The target is the N-terminal domain of a DsbD-type thiol:disulfide interchange protein from Guyparkeria sp. SB14A: MAEAAETTGGPGETRDHVAVEARAVEGGAAIIVRLAIDEGFHINANPASEDFLVPTRVTALDGEIGPIDYPEGRPFRAEFARSAIDVYEGVIELRVPVTGGMPTRLLLDLQACDDEVCLAPDEVEVAVDQGGE

The starting binder is a 117-residue nanobody: EVQLVESGGGLVQPGGSLRLSCVGSGRTGVILAMGWYRQAPGQEPEFLARITVLGITDYADSVKGRFTISRDLAKSTVYLQMDYLKPEDTAVYYCNAIPGPNLPEAWGQGTQVTVSS

Predicted starting complex, target first:
Amino acid sequence: MAEAAETTGGPGETRDHVAVEARAVEGGAAIIVRLAIDEGFHINANPASEDFLVPTRVTALDGEIGPIDYPEGRPFRAEFARSAIDVYEGVIELRVPVTGGMPTRLLLDLQACDDEVCLAPDEVEVAVDQGGE
Amino acid sequence: EVQLVESGGGLVQPGGSLRLSCVGSGRTGVILAMGWYRQAPGQEPEFLARITVLGITDYADSVKGRFTISRDLAKSTVYLQMDYLKPEDTAVYYCNAIPGPNLPEAWGQGTQVTVSS
Repeated sequence: MAEAAETTGGPGETRDHVAVEARAVEGGAAIIVRLAIDEGFHINANPASEDFLVPTRVTALDGEIGPIDYPEGRPFRAEFARSAIDVYEGVIELRVPVTGGMPTRLLLDLQACDDEVCLAPDEVEVAVDQGGE
Repeated sequence: EVQLVESGGGLVQPGGSLRLSCVGSGRTGVILAMGWYRQAPGQEPEFLARITVLGITDYADSVKGRFTISRDLAKSTVYLQMDYLKPEDTAVYYCNAIPGPNLPEAWGQGTQVTVSS
């Protein structure tokens, strides 16, 4: 009989705390990426406030996208920093310009932290829903 | 809370090599960065090297090309390979970690490195 204490424990993964949706809008000129971050967690803004923080970033796995104007983060006071770091909490939306072929899939780099613990960085692939706007 | 334990220090002749290890324990999340500092008697602590959770490294100019930081994520361990050691490298070497938002930087107790003939 063995105690497998590490097989089910732990705080989960970054992707468990950030819901991601992507949909085409503006007749295919842009994609809206919606991030819903669990209560009590944050992810880093882009640009990140420190070189050891993983910024929230969107890249296209296919097609062509243009530069993203990432929203301004809100200040979060962390023990390791002299000044606040910029984070995203709650629900945010990113507008991703489409400059060539419409992507079918996007890749998000994310790292979720709560007030005490950072989870491993994650790369989350999301399909672009083309059924709407 | 993160606890750090250094090992691998000792006496070595000039031109020799040492490999320091630092084992972190006492956490359920990931450590954002781990690194090494040193302090010689009567001097301020000196940053040497840091490696982030993504494996990005940064080195002080004084040790670039001679020191190499690396890690083993499965063991929560960071290493400092020190080559071409000089008497000026004599110091107590400290491991450091940035564990997360609400915890201060963690420090080990230090390991002595002495470079002399």

The site consists mostly of target loops, at Asp51 to Val54, Ala78 to Phe80 and Asp114 to Pro121, with Phe76, Gln111 and Cys113 on strands. The nanobody's CDR1 lies against target Phe52, Phe80 and the stretch around Cys118, CDR2 reaches from Asp51 to Pro121, and CDR3 touches both aromatic and acidic residues. Numbering runs sequentially along each chain, without an antibody scheme.

All structures and outcomes here come from prediction, and nothing has been measured. Each trial is compared with the parent, meaning the best design up to that point. Replacements are always in the binder.

## Trial 1: Leu32Thr

Leu32 in CDR1 packs against target Phe52, Phe80 and Cys118. With threonine there, computed binding goes down. The variant has no reliable pose, so its contacts cannot be read. Threonine is shorter and more polar, and probably covers this hydrophobic patch poorly. The parent stays.

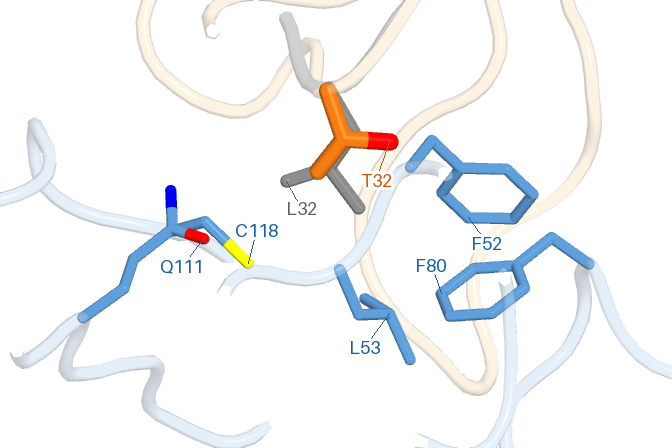
Leu32Thr overlaid on the parent's pose near target Phe52, Phe80 and Cys118, with the old side chain gray, the new one orange and target residues blue. The close-ups each come from a single predicted structure, whose polar contacts are dashed; the text follows the consensus of the predictions, so the two can differ.

## Trial 2: Val53Ala

Val53 in CDR2 rests on target Pro121. Alanine comes out behind in the prediction, and the complex is too uncertain to interpret. A lone methyl group may be too small to maintain the contact with the proline ring. Valine is kept.

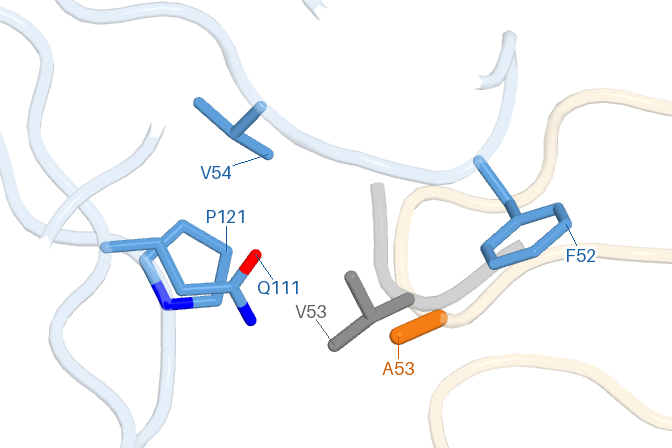
Val53Ala with target Phe52, Val54 and Pro121.

## Trial 3: Leu103Lys

Leu103 in CDR3 only grazes target Glu79 and Glu116. Lysine leaves computed binding about where it was. It brushes the same glutamates and Phe80 without forming a salt bridge, so positive charge near these acids seems insufficient on its own. The replacement is not adopted.

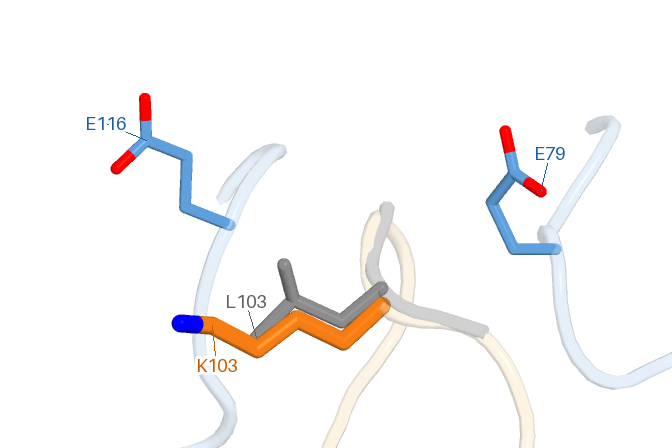
Leu103Lys with target Glu79 and Glu116.

## Trial 4: Leu54Met

Leu54 in CDR2 sits against target Val54 and Pro121. The calculation has no real preference between it and methionine. The new side chain meets the same partners, suggesting that either medium-sized hydrophobe can do this job. The parent keeps leucine.

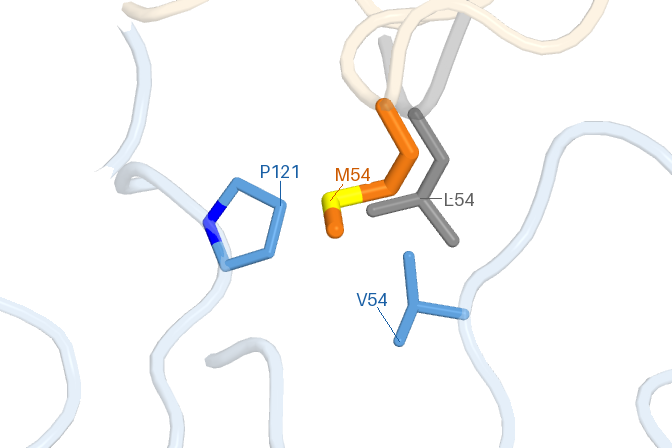
Leu54Met with target Val54 and Pro121.

## Trial 5: Val30Leu/Leu32Met

Val30 in CDR1 makes a backbone hydrogen bond with target Cys118 and packs on Cys118, Leu119 and Ala120, while Leu32 touches Phe52, Phe80 and Cys118. The pair is disfavored by the calculation, and no dependable pose emerges. Both residues stay hydrophobic, so shape is a plausible problem, but neither replacement can be blamed individually. Both are dropped.

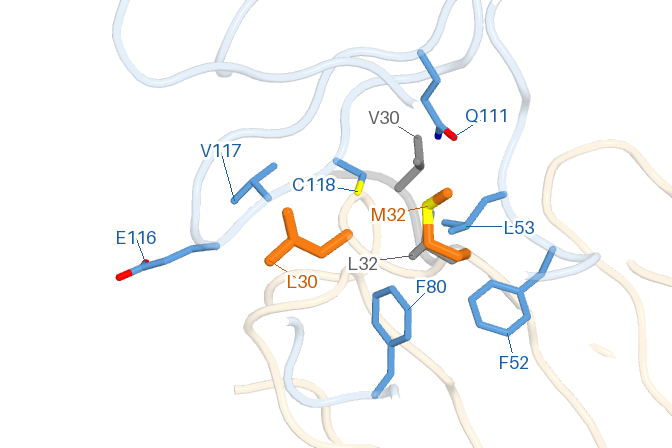
Val30Leu/Leu32Met overlaid on the parent's pose, with target Phe52, Phe80, Val117 and Cys118.

## Trial 6: Leu32His

Histidine replaces the leucine lying against target Phe52, Phe80 and Cys118. The result is a predicted loss, with the binder's placement left uncertain. A flat, polar ring is probably a poor substitute for a branched hydrocarbon on this surface. Leu32 remains.

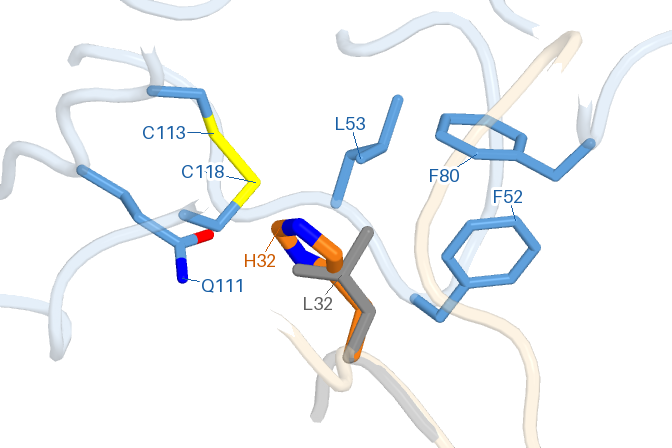
Leu32His overlaid on the parent's pose, with target Phe52, Leu53, Phe80 and Cys118.

## Trial 7: Leu103Tyr

Leu103 has only its glancing contacts with target Glu79 and Glu116. With tyrosine, the modelled interaction gets stronger. Tyr103 packs on Glu116, hydrogen bonds to it, and makes a backbone hydrogen bond with Phe80. Nearby, binder Pro101 gains contact with target Ala78 and Val117, while binder Asn102 loses its packing and side-chain hydrogen bond at Asp115.

Tyrosine offers a broad ring and a hydroxyl, which may let it settle against Glu116 and seat the loop in a way that leucine and lysine do not. This variant becomes the parent.

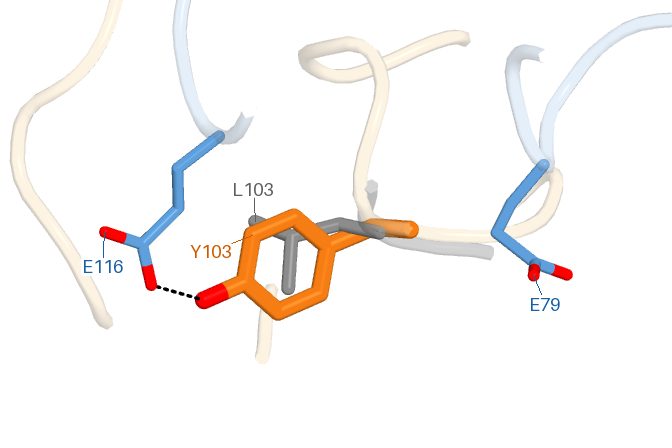
Leu103Tyr with target Glu79 and Glu116.

## Trial 8: Pro101Lys

Pro101 in CDR3 now packs among target Phe76, Ala78, Phe80 and Asp115 through Cys118, with a backbone hydrogen bond to Glu79. Lysine brings a large predicted loss and no trustworthy pose. Despite the nearby acids, much of this pocket is nonpolar, and burying a charge there is likely to be costly. Proline stays.

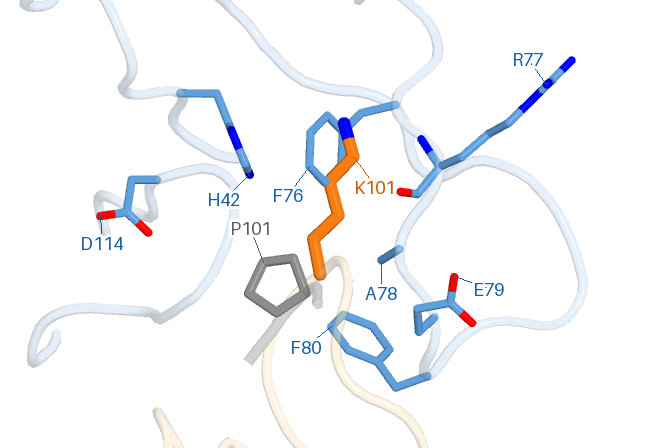
Pro101Lys overlaid on the parent's pose, with target His42, Phe76, Ala78, Glu79 and Phe80.

## Trial 9: Leu32Phe

Phenylalanine takes the place of the leucine that contacts target Phe52, Phe80 and Cys118. Computed binding falls sharply, and the prediction cannot place the binder with confidence. Since phenylalanine is fully hydrophobic, the likely trouble is a ring too bulky or rigid for the space. The parent is unchanged.

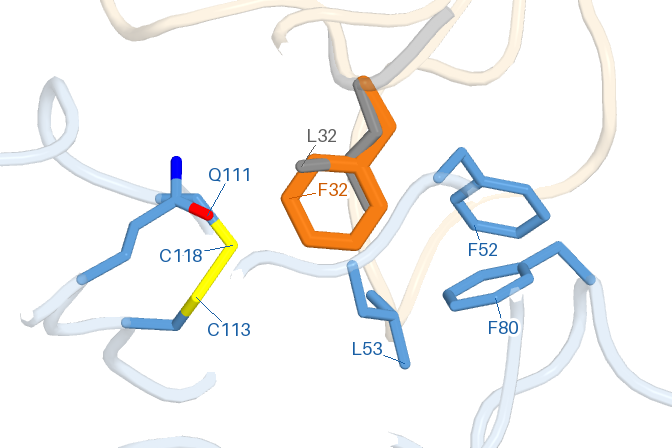
Leu32Phe with target Phe52, Leu53, Phe80 and Cys118.

## Trial 10: Arg50Lys

Arg50, at the start of CDR2, forms a salt bridge with target Asp51. Lysine comes out far behind in the prediction, without a pose reliable enough to inspect. The charge is preserved, so arginine's longer reach and its flat guanidinium group, which can engage both carboxylate oxygens, probably matter. Arg50 is retained.

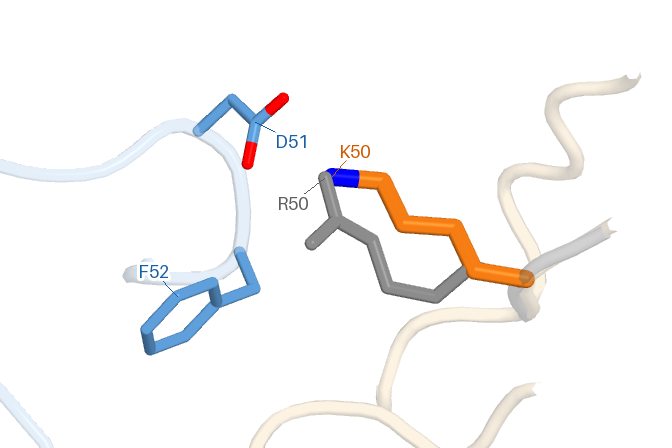
Arg50Lys overlaid on the parent's pose, with target Asp51 and Phe52.

## Trial 11: Pro101Phe

Pro101 occupies the pocket between target Phe76, Ala78, Phe80 and the Asp115 to Cys118 stretch. Phenylalanine comes out roughly level in the prediction. It keeps the backbone bond to Glu79 and reaches target His42, Leu53, Ile85 and Cys113, but no longer packs on Asp115 through Val117.

Binder Leu32 loses Phe80. Binder Asn102 trades its backbone bond with Asp115 and its Glu116 contact for packing and a side-chain hydrogen bond at Asp115. The deeper reach seems to be offset by these shifts, and the parent keeps proline.

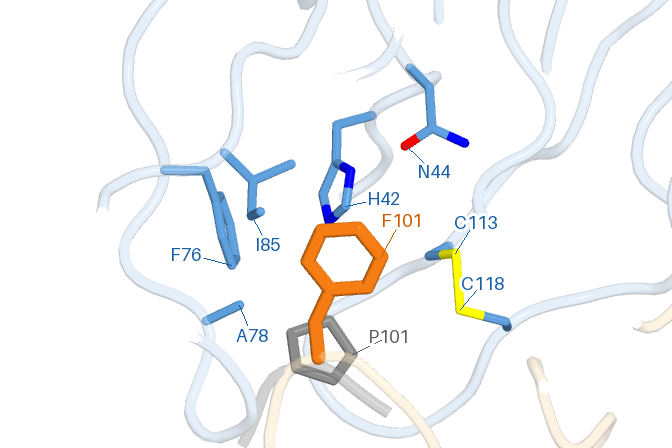
Pro101Phe with target His42, Phe76, Ile85, Cys113 and Cys118.

## Trial 12: Glu105Leu

Glu105 in CDR3 makes only marginal contact with target Phe80. On changing it to leucine, the modelled interaction gets weaker. Leu105 finds no consistent partner, binder Pro101 loses Ala78 and Glu116, and binder Tyr103 loses its backbone bond to Phe80. The glutamate may help position the loop despite contributing little directly, and it stays.

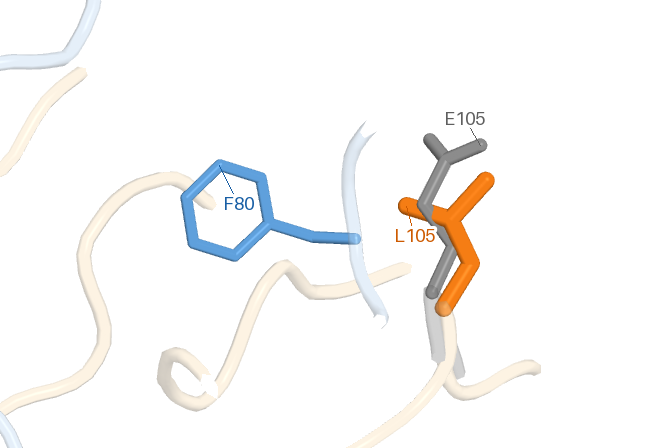
Glu105Leu with target Phe80.

## Trial 13: Pro101Leu

Leucine replaces the proline nestled against target Phe76, Ala78, Phe80 and Asp115 through Cys118. This is disfavored by the calculation. Leu101 packs on Phe76, Ala78, Phe80, Cys113 and Cys118, with backbone bonds to Glu79 and Glu116. However, binder Leu32 loses Phe80, and the backbone bonds from binder Asn102 to Asp115 and Tyr103 to Phe80 disappear.

Leucine may give up proline's control of the loop without the compensating reach of phenylalanine. It is not carried forward.

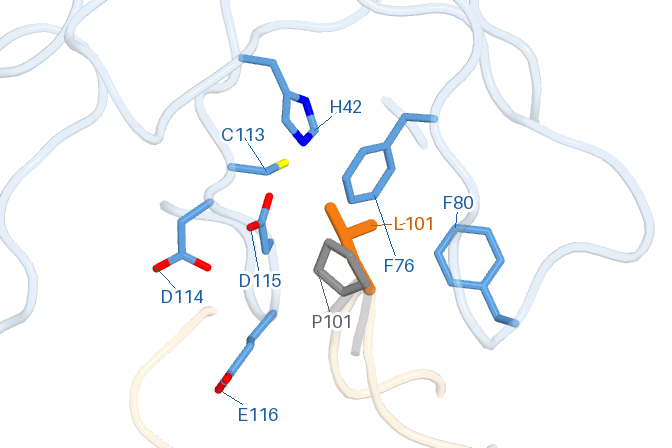
Pro101Leu with target Phe76, Phe80, Cys113 and Glu116.

## Trial 14: Ile31Phe/Pro104Thr

Ile31 in CDR1 has no persistent target contact, and Pro104 in CDR3 just skims target Glu79 and Phe80. Together the replacements give a predicted gain. Thr104 packs on Glu79, while Phe31 has no steady partner either. Binder Leu32 picks up target Leu53, although Pro101 loses Ala78 and Asn102 loses its backbone bond to Asp115.

Threonine may let the loop lie closer to Glu79, and phenylalanine could influence the shape of CDR1, but their contributions cannot be separated. Both enter the parent.

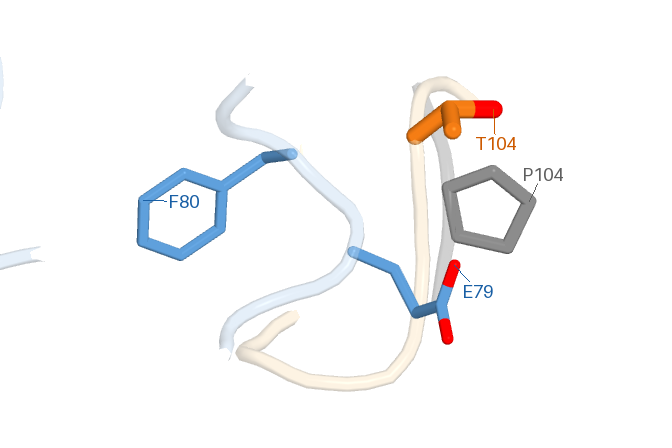
The Pro104Thr replacement with target Glu79 and Phe80.

## Trial 15: Gly29Pro/Ile98Leu

Gly29 in CDR1 lightly touches target Val117 and Cys118, and Ile98 in CDR3 packs on Phe52 and Phe80. Computed binding goes down by a large margin. Pro29 packs on Val117, Leu98 retains both phenylalanines, and binder Asn102 regains packing and a hydrogen bond at Asp115. But binder Val30 loses its backbone bond and packing with Cys118, and Leu32 loses Leu53.

Proline's restricted backbone could pull neighboring Val30 out of position, though a contribution from Leu98 cannot be excluded. Neither is kept.

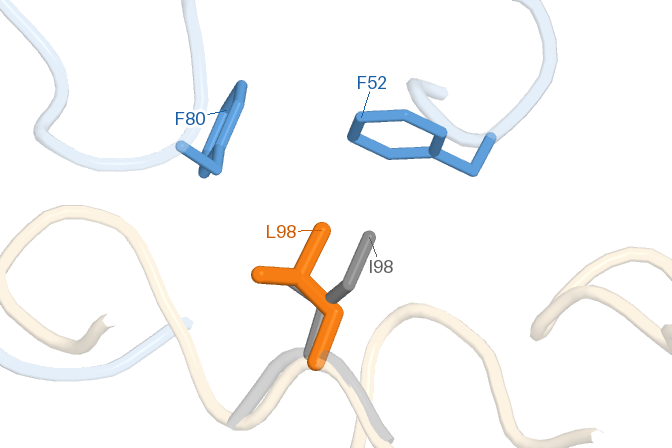
The Ile98Leu replacement with target Phe52 and Phe80.

## Trial 16: Asn102Gly

In the current parent, Asn102 in CDR3 simply packs on target Glu116. Glycine is favored by the calculation. It makes backbone hydrogen bonds with both Asp115 and Glu116, while binder Leu32 loses Leu53 and Pro101 loses Asp115. With no side chain and a wider range of backbone angles, glycine probably lets the turn fit the target's main chain more closely. Gly102 joins the parent.

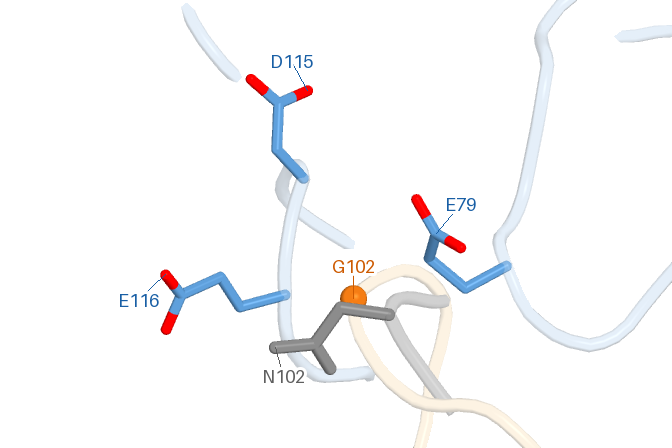
Asn102Gly with target Glu79, Asp115 and Glu116.

## Trial 17: Arg27Lys

Arg27 in CDR1 packs on target Val117. Lysine comes out ahead in the prediction. It makes only faint contact with Val117 and nothing new appears elsewhere, so the contacts do not explain the result. Lys27 is carried forward.

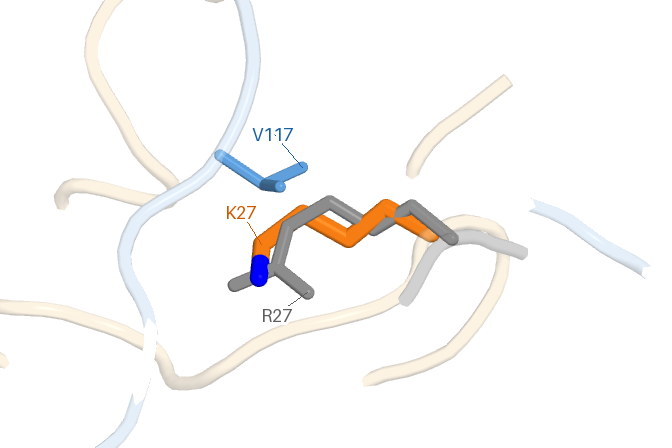
Arg27Lys with target Val117.

## Trial 18: Leu32Tyr

Leu32 still lies against target Phe52, Phe80 and Cys118. With tyrosine, the modelled interaction gets much weaker. Tyr32 keeps those partners and adds Leu53 and Cys113, and binder Pro101 also gains Cys113. Meanwhile binder Val30 loses Leu119 and Ala33 loses Phe52. The larger ring probably displaces its CDR1 neighbors, a reminder that touching more residues need not mean fitting better. Leucine stays.

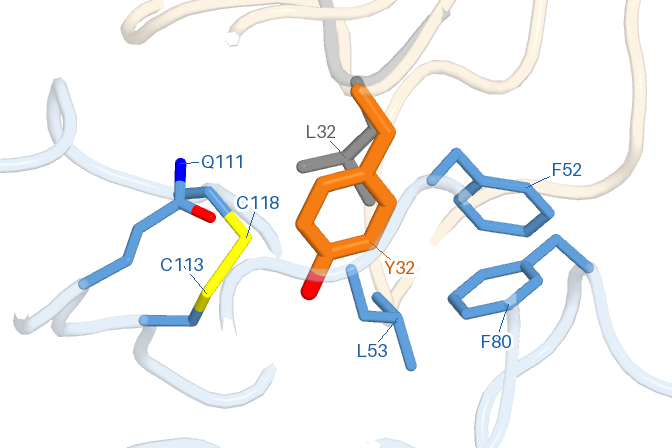
Leu32Tyr with target Phe52, Leu53, Phe80, Cys113 and Cys118.

## The resulting design

The best design overall is the parent from trial 17, carrying Arg27Lys/Ile31Phe/Asn102Gly/Leu103Tyr/Pro104Thr. It comes out far ahead of the starting nanobody in the prediction, with a confidently modelled interface.

Its sequence is: EVQLVESGGGLVQPGGSLRLSCVGSGKTGVFLAMGWYRQAPGQEPEFLARITVLGITDYADSVKGRFTISRDLAKSTVYLQMDYLKPEDTAVYYCNAIPGPGYTEAWGQGTQVTVSS

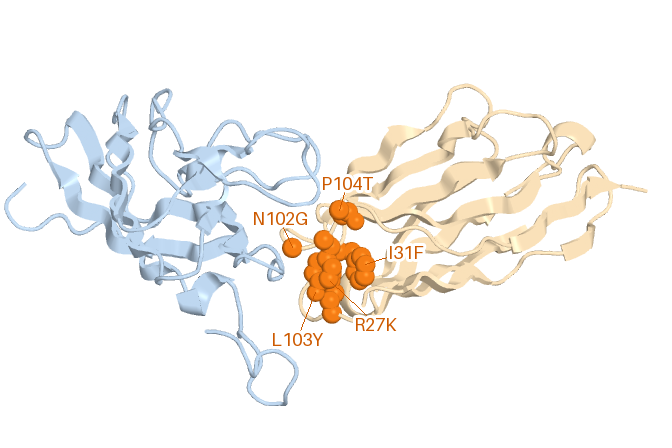
The whole final complex, with the target pale blue, the binder pale orange and side chains that differ from the start as orange spheres.

## What this target wants

The predictions favor a closely fitted hydrophobic center. Binder Leu32, Ala33, Thr52 and Ile98 gather around target Phe52, with Leu32 and Ile98 also covering Phe80. Position 32 prefers leucine to every smaller, polar or aromatic alternative tried. Beside it, Val30 packs along target Cys118 to Ala120, and its backbone bond to Cys118 appears worth protecting.

In CDR2, the calculation favors arginine at 50 for target Asp51 and valine over alanine at 53 for Pro121. Position 54 accepts leucine or methionine.

In CDR3, the predictions favor backbone pairing: Pro101 with target Glu79, Gly102 with Asp115 and Glu116, and Tyr103 with Phe80. That suggests proline at 101, with phenylalanine tolerated, glycine at 102, and tyrosine at 103, where it packs on Glu116. Glu105 is preferred to leucine. Thr104 and Phe31 are supported only as a pair, and Lys27 is favored without a clear structural reason.

The changes to avoid, on these predictions, are aromatic bulk or polarity at 32, lysine at 50, lysine or leucine at 101, and replacements that disturb the backbone bonds of either CDR1 or CDR3.